# Mutating a minibinder against a bacterial thioesterase

A lone cysteine lies partway along a β-strand of the thioesterase from a Candidatus Rokubacteria bacterium. That strand and the neighboring helix and loops formed the site for a 66-residue minibinder. All structures were computed, and every effect on binding is a prediction drawn from them rather than a measurement.

Target sequence: MTEPSFPGLVPGLRGERKAMVTRSMATTHAGGSGVLMAAWMILEMELTAQDSTQRFLPEGYTTVGYEICVRHRRPTPVGESFVTRTELLEVDGRKLLFRVEAHNPRELIGEGTLRRTIVRQGRLG

Starting binder: QPEVIRFLADLPAPRGEEEEARMLHDLYQRALREGVQRMEARQAELAAAGDPNPGDVSLVVRVNHP

Folding the sequences together gives this model.
């Protein structure tokens, strides 16, 4: 058995990022002055998960996403903050499963899971 | 009930670790971009139809890989 391991990369690792909703992150399709677009919430979720594990990887390694399952539940107006939180749930060799949640000051606005895999950095993209 | 937008793909056989990482990243980012565009378009449709919670949509994107 030659499964890779990364010391310290264990279930329970958490990430957190806070962002303010700007007009460039917002859509007005629901009326009013604008609310957070799903694209930006999802970006923050992916970045938070990636950031939460990066320091546990050897130089030259990173993670890339390969699955997202998320629900965008409630709106967040321009000018409000939202916090994205992630928790590493499972480590299976190179494959990582995260729970992700986002909250505005009043409530849960999005939730789900992400899957990312550890890769050796080359030229990505 | 919230609508679920789904995008599923399989990673083609890579020729090595570096190629696998690049292919996976590119395919996932493309699928994610397309899925989010569909999700947001649906949210806009629901808003135009007067739905009381037009933002409540779910997305599933997955690239199967070894």
């Amino acid at each position: 058995m030659t499964e890779p391991s990364f010391p310290g990369l264990v279930p329970g690792l958490r990430g957190e990022r806070k962002a303010m909703v700007t007009r460039s992150m917002a859509t007005t399709h629901a009326g009013g002055s604008g609310v957070l677009m799903a694209a930006w919430m999802i970006l923050e979720m992916e970045l938070t998960a990636q950031d939460s594990t990066q320091r546990f990887l050897p130089e030259g390694y990173t993670t890339v996403g390969y699955e997202i399952c998320v629900r965008h539940r409630r709106p967040t107006p321009v000018g409000e903050s939202f916090v994205t939180r992630t928790e590493l749930l499972e480590v299976d060799g190179r494959k990582l499963l995260f729970r992700v949640e986002a909250h505005n000051p009043r409530e849960l606005i999005g939730e789900g899971t992400l899957r990312r895999t550890i890769v050796r950095q080359g030229r990505l993209g | 009930q919230p609508e679920v937008i789904r995008f599923l793909a399989d990673l083609p056989a890579p020729r090595g670790e570096e190629e696998e990482a690049r292919m996976l990243h590119d395919l996932y980012q493309r699928a994610l971009r397309e899925g989010v565009q569909r999700m947001e378009a649906r949210q806009a449709e629901l808003a135009a139809a007067g739905d009381p919670n037009p933002g409540d949509v779910s997305l599933v994107v997955r690239v199967n890989h070894p």

The binder's second strand paired with the target's strand between Y66 and H72, while its helix lay across both that strand and the target's helix. Each candidate was built on, and compared with, the best design so far, called the reference.

## D26T+P66Y

Predicted binding after D26T+P66Y remained comparable, and the starting design stayed the reference. Helix position 26 made no steady contact as either residue. P66 had only grazed the target's K95, and tyrosine found no lasting partner, suggesting that both positions were peripheral.

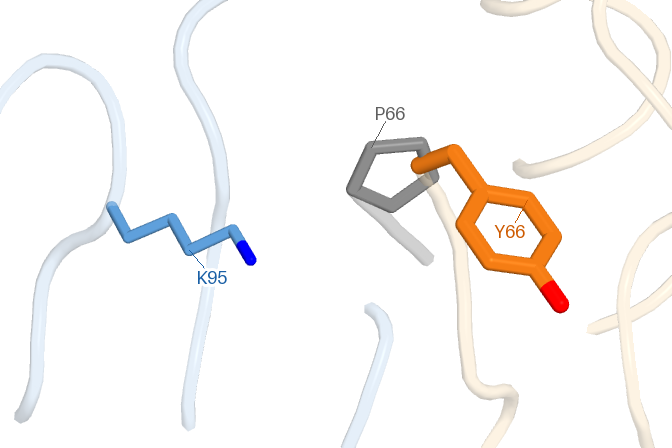
P66Y near the target's K95, with the old side chain gray, the new one orange and target residues blue. In every panel, a dashed line is a polar contact in that particular model; the text goes by what most predictions agree on, which may be fewer bonds.

## L24V+L59F

Swapping in L24V+L59F was predicted to leave a far weaker binder. In the helix, L24 had rested against the target's V64 and Y66, but the shorter valine reached only V64. On the strand, F59 kept its backbone hydrogen bond to the target's V70 and added contacts with I42 and I68, while the binder's L32 lost I42. Lost reach or crowding could have been responsible.

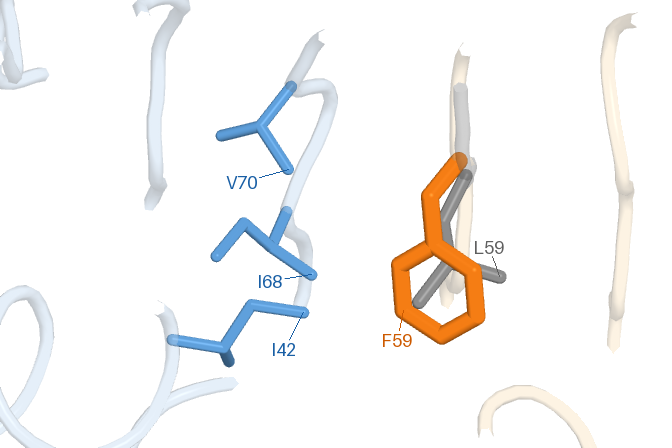
L59F with the target's I42, I68 and V70.

## M39E

Carrying M39E, the binder was expected to attach far less firmly. The helix methionine had lain against the target's A38 and H72, whereas glutamate held no steady contact, and the binder's Q43 lost its hydrogen bond to H72. A carboxylate, costly to strip of water, probably suited this niche poorly.

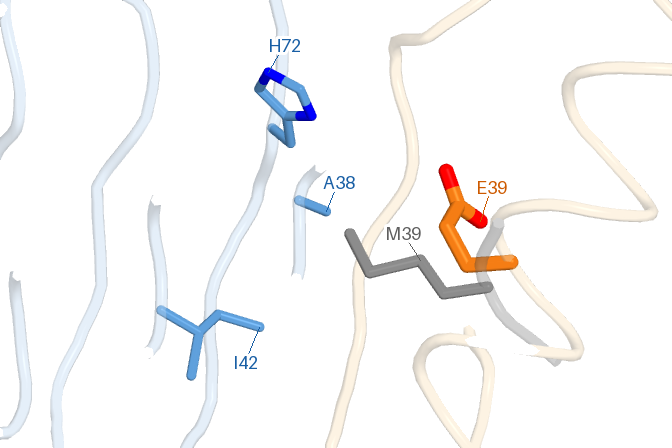
M39E with the target's A38, I42 and H72.

## P2I

Applied to the reference, P2I favored predicted binding and was carried forward. Proline in the first strand had touched the target's R71, yet isoleucine made no steady contact, so the gain had no clear source at the interface. Isoleucine may have suited a β-strand better, and the binder's R62 also no longer lay near the like-charged target R115.

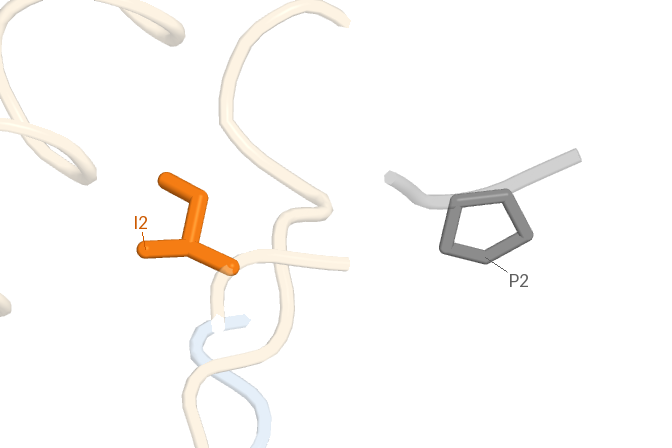
P2I, with the old binder laid onto the new pose and no target residue close enough to draw.

## S58W

In short, S58W likely meant worse binding. The strand serine had touched only the target's R71, while tryptophan spread over C69, V70, R71 and G112. However, the binder's V57 lost its backbone pairing with H72, and M39 lost the target's A38. The bulky ring seemed to gain surface by disturbing the neighboring fit.

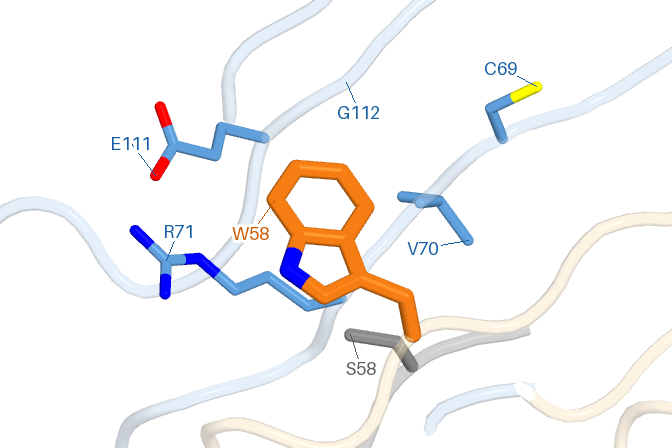
S58W with the target's C69, V70, R71, E111 and G112.

## Y28R

With Y28R in the binder, predicted affinity fell sharply. The helix tyrosine had hydrogen-bonded to the target's E46 and covered G65, Y66 and E67. Arginine formed a salt bridge with E46 but, along the strand, retained only G65. Charge pairing apparently could not replace a flat ring lying over that surface.

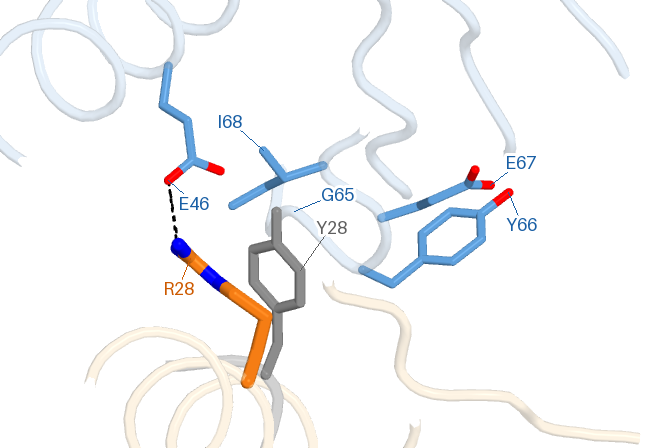
Y28R with the target's E46, G65, Y66, E67 and I68.

## S58Y+R62S

Modeled binding deteriorated after S58Y+R62S. Tyrosine extended from the target's R71 to C69 and V70 and hydrogen-bonded to R71, but the binder's M39 again lost A38, as it had with tryptophan. Further along the strand, serine reduced R62's salt bridge with the target's E67 to a hydrogen bond. Either mutation could have contributed.

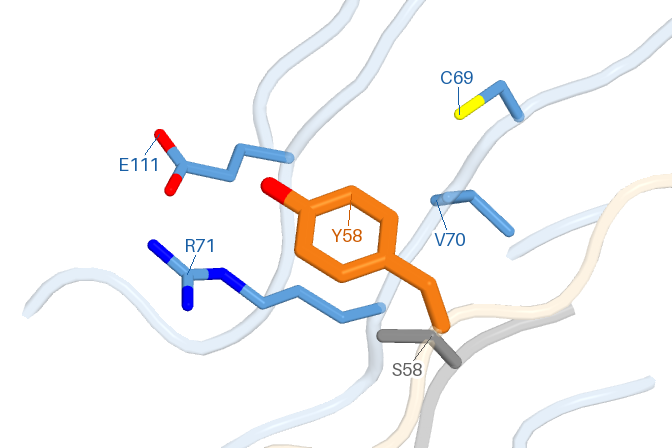
S58Y with the target's C69, V70, R71 and E111.

## Y28W+V63A

Introducing Y28W+V63A gave a weaker binder in the prediction. Tryptophan preserved the tyrosine's contacts, including the hydrogen bond to the target's E46, and also reached I68. A63 kept valine's backbone pairing with the target's Y66. Meanwhile, the binder's L24 and L32 lost V64 and I42, respectively. The larger ring may have displaced the helix, or alanine may have loosened the strand.

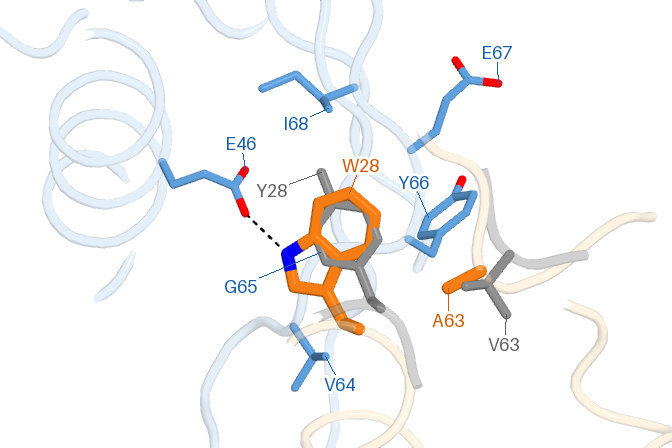
Y28W+V63A with the target's E46, V64, G65, Y66, E67 and I68.

## L24M+Y28I

Bearing L24M+Y28I, the binder was predicted to hold on far less firmly. Its placement was too uncertain for new contacts to be assigned. The original pair had covered the target's strand from V64 to E67, and isoleucine offered neither a ring nor a hydrogen-bond donor for E46, although its effect could not be separated from methionine's.

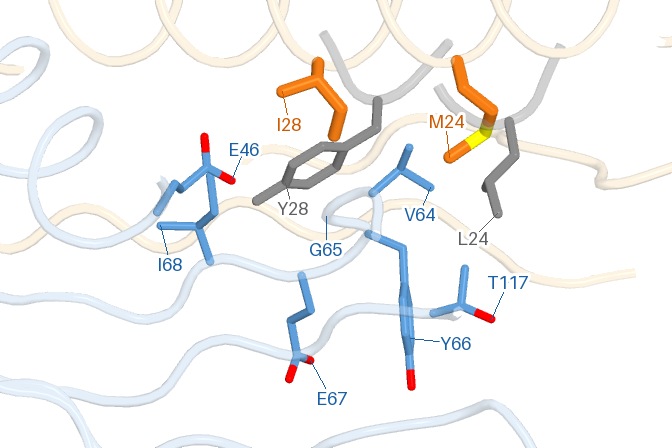
L24M+Y28I with the target's E46, V64, G65, Y66, E67, I68 and T117.

## V36I+G55L

V36I+G55L favored computed binding and joined P2I in the reference. In the helix, isoleucine kept valine's contact with the target's A39 and extended to I42. In the loop, glycine had merely brushed the target's H72 and R73, whereas leucine settled against H72, R74 and P75. Both added nonpolar contact without costing any elsewhere, a plausible basis for a gain that could not be credited to either alone.

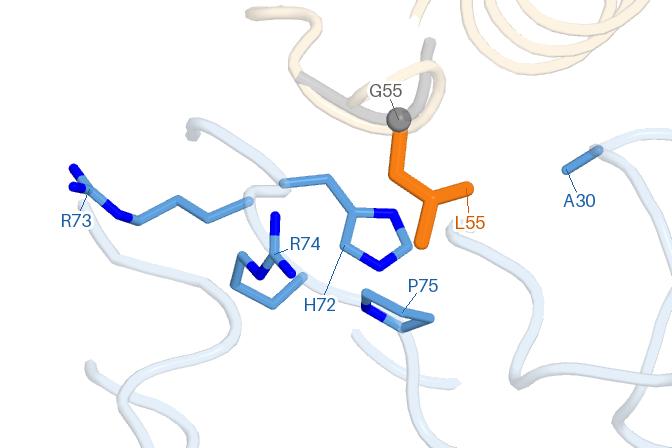
G55L with the target's A30, H72, R73, R74 and P75.

## M39Y+V57D

The outlook for M39Y+V57D was likely worse binding. Tyrosine retained methionine's contacts with the target's A38 and H72 and added a hydrogen bond to the H72 backbone. Aspartate, however, lost valine's strand pairing with H72 and only skimmed R71, while the binder's L55 left H72 and P75. Aspartate's poor fit to β-strands may have frayed this end, though the tyrosine could also have crowded it.

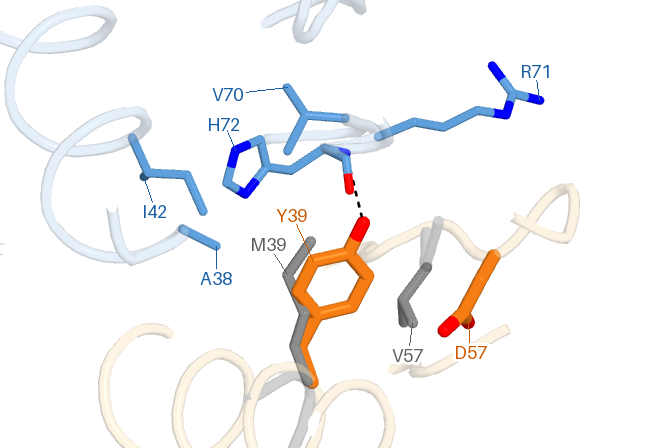
M39Y+V57D with the target's A38, I42, V70, R71 and H72.

## E18D+R62E

When E18D+R62E was introduced, predicted affinity dropped steeply. Helix position 18 remained marginal, near the target's R120. At position 62, the salt bridge with the target's E67 gave way to neighboring negative charges, making repulsion the likelier cause.

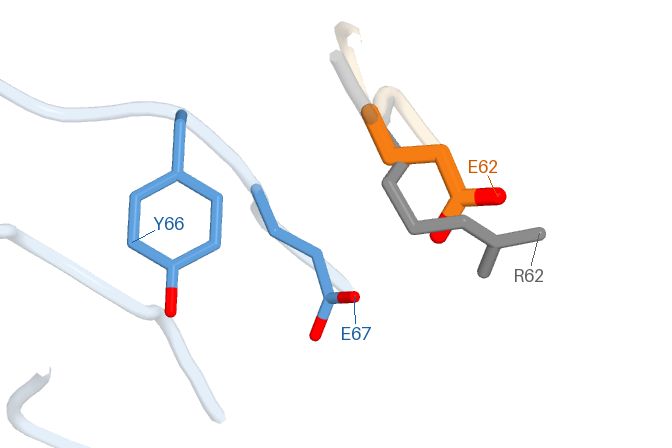
R62E with the target's Y66 and E67.

## V61L

Predicted binding deteriorated greatly after V61L. Leucine kept the backbone hydrogen bond to the target's I68 but lost valine's side-chain contact with it, and the binder's V60 lost C69. The compact, β-branched valine probably fitted the paired strands better, despite leucine's larger size.

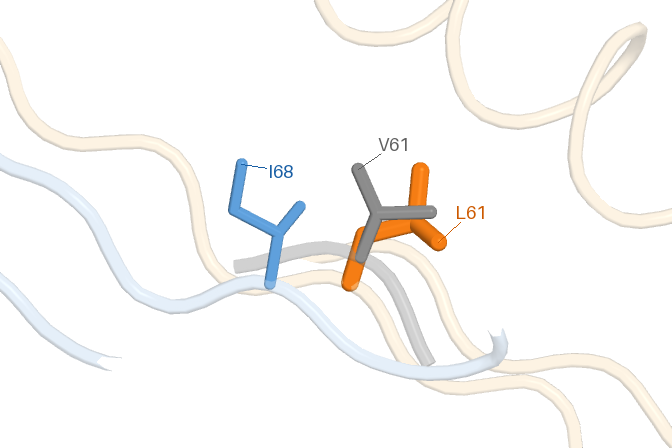
V61L with the target's I68.

## R22K

Exchanging arginine for lysine in R22K was expected to weaken the binder. Both residues carried a positive charge and only brushed the target's L124 from the helix. The contacts did not explain the decline.

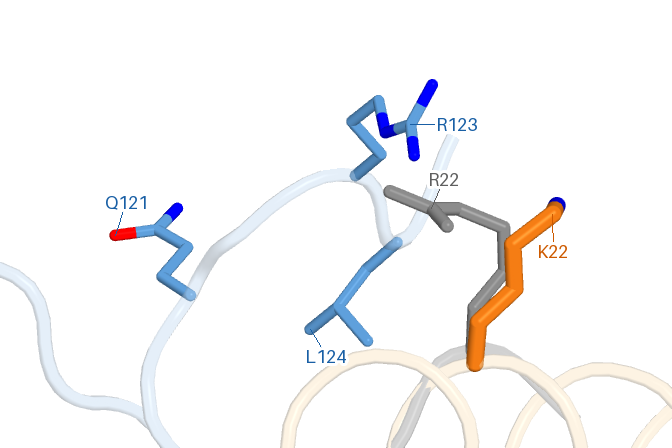
R22K with the target's Q121, R123 and L124.

## E40D+S58G

With E40D+S58G, the binder was predicted to attach much less firmly. E40 had hydrogen-bonded to the backbone of the target's A38 and A39, at the start of a helix, where exposed amides welcome a carboxylate. Aspartate, apparently too short, made no steady contact. Glycine also loosened serine's contact with the target's R71 and may have destabilized the binder's strand.

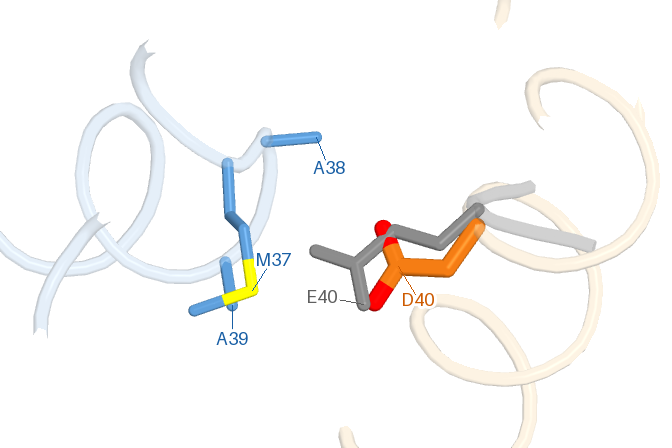
E40D with the target's M37, A38 and A39.

## L24I

L24I strongly disfavored modeled binding. Like valine before it, isoleucine kept the target's V64 but lost Y66, this time with no accompanying mutation. Branching close to the backbone probably denied both residues leucine's reach, and it also tends to suit helices poorly.

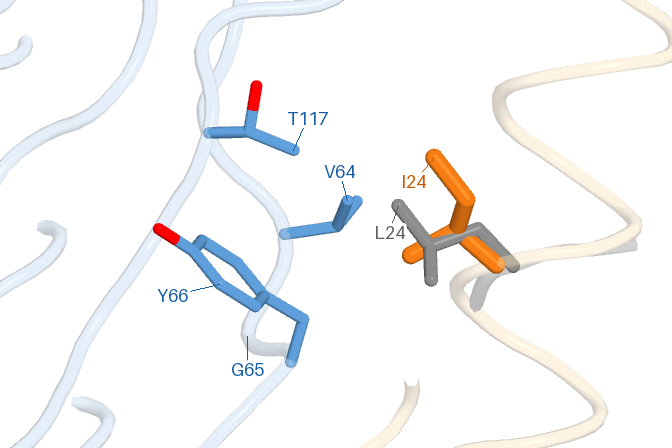
L24I with the target's V64, G65, Y66 and T117.

## What the target wants from a binder

The best design carried P2I+V36I+G55L. It was predicted to bind far better than the starting binder, with a confidently modeled interface.

Final binder: QIEVIRFLADLPAPRGEEEEARMLHDLYQRALREGIQRMEARQAELAAAGDPNPLDVSLVVRVNHP

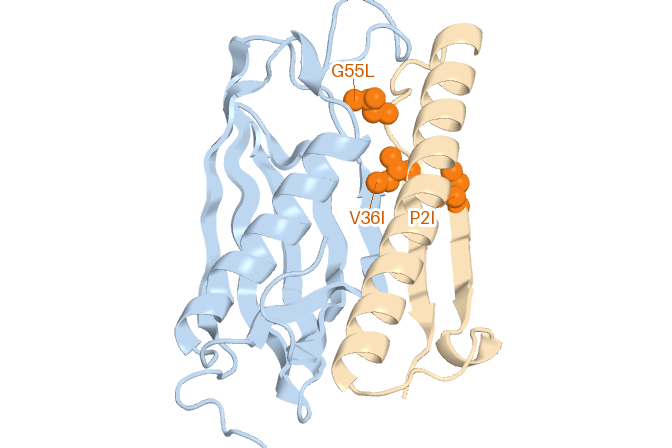
The final complex, with the target pale blue, the binder pale orange and side chains that differ from the start shown as orange spheres.

The predictions favored a binder strand whose positions 57, 59, 61 and 63 paired with the backbone of the target's H72, V70, I68 and Y66. Along it, they preferred valine at 61 against I68, a small serine at 58 and, judging from paired mutations, arginine at 62 opposite E67.

On the binder's helix, they favored leucine at 24 spanning the target's V64 and Y66, tyrosine at 28 covering the strand and hydrogen-bonding to E46, and methionine at 39 against A38 and H72. Glutamate at 40 appeared to supply the length needed to reach the start of the target's helix. Isoleucine at 36 and leucine at 55 helped as a pair, adding nonpolar contact at the target's I42 and around P75, while isoleucine at 2 helped without steady contact.

The predictions argued against β-branching at 24, charge at 28 or 39, leucine at 61, bulky rings at 58 and lysine at 22. Less certainly, they also disfavored acidic residues at 57 or 62. Added contacts accompanied a predicted gain only when the existing strand pairing and helix packing survived.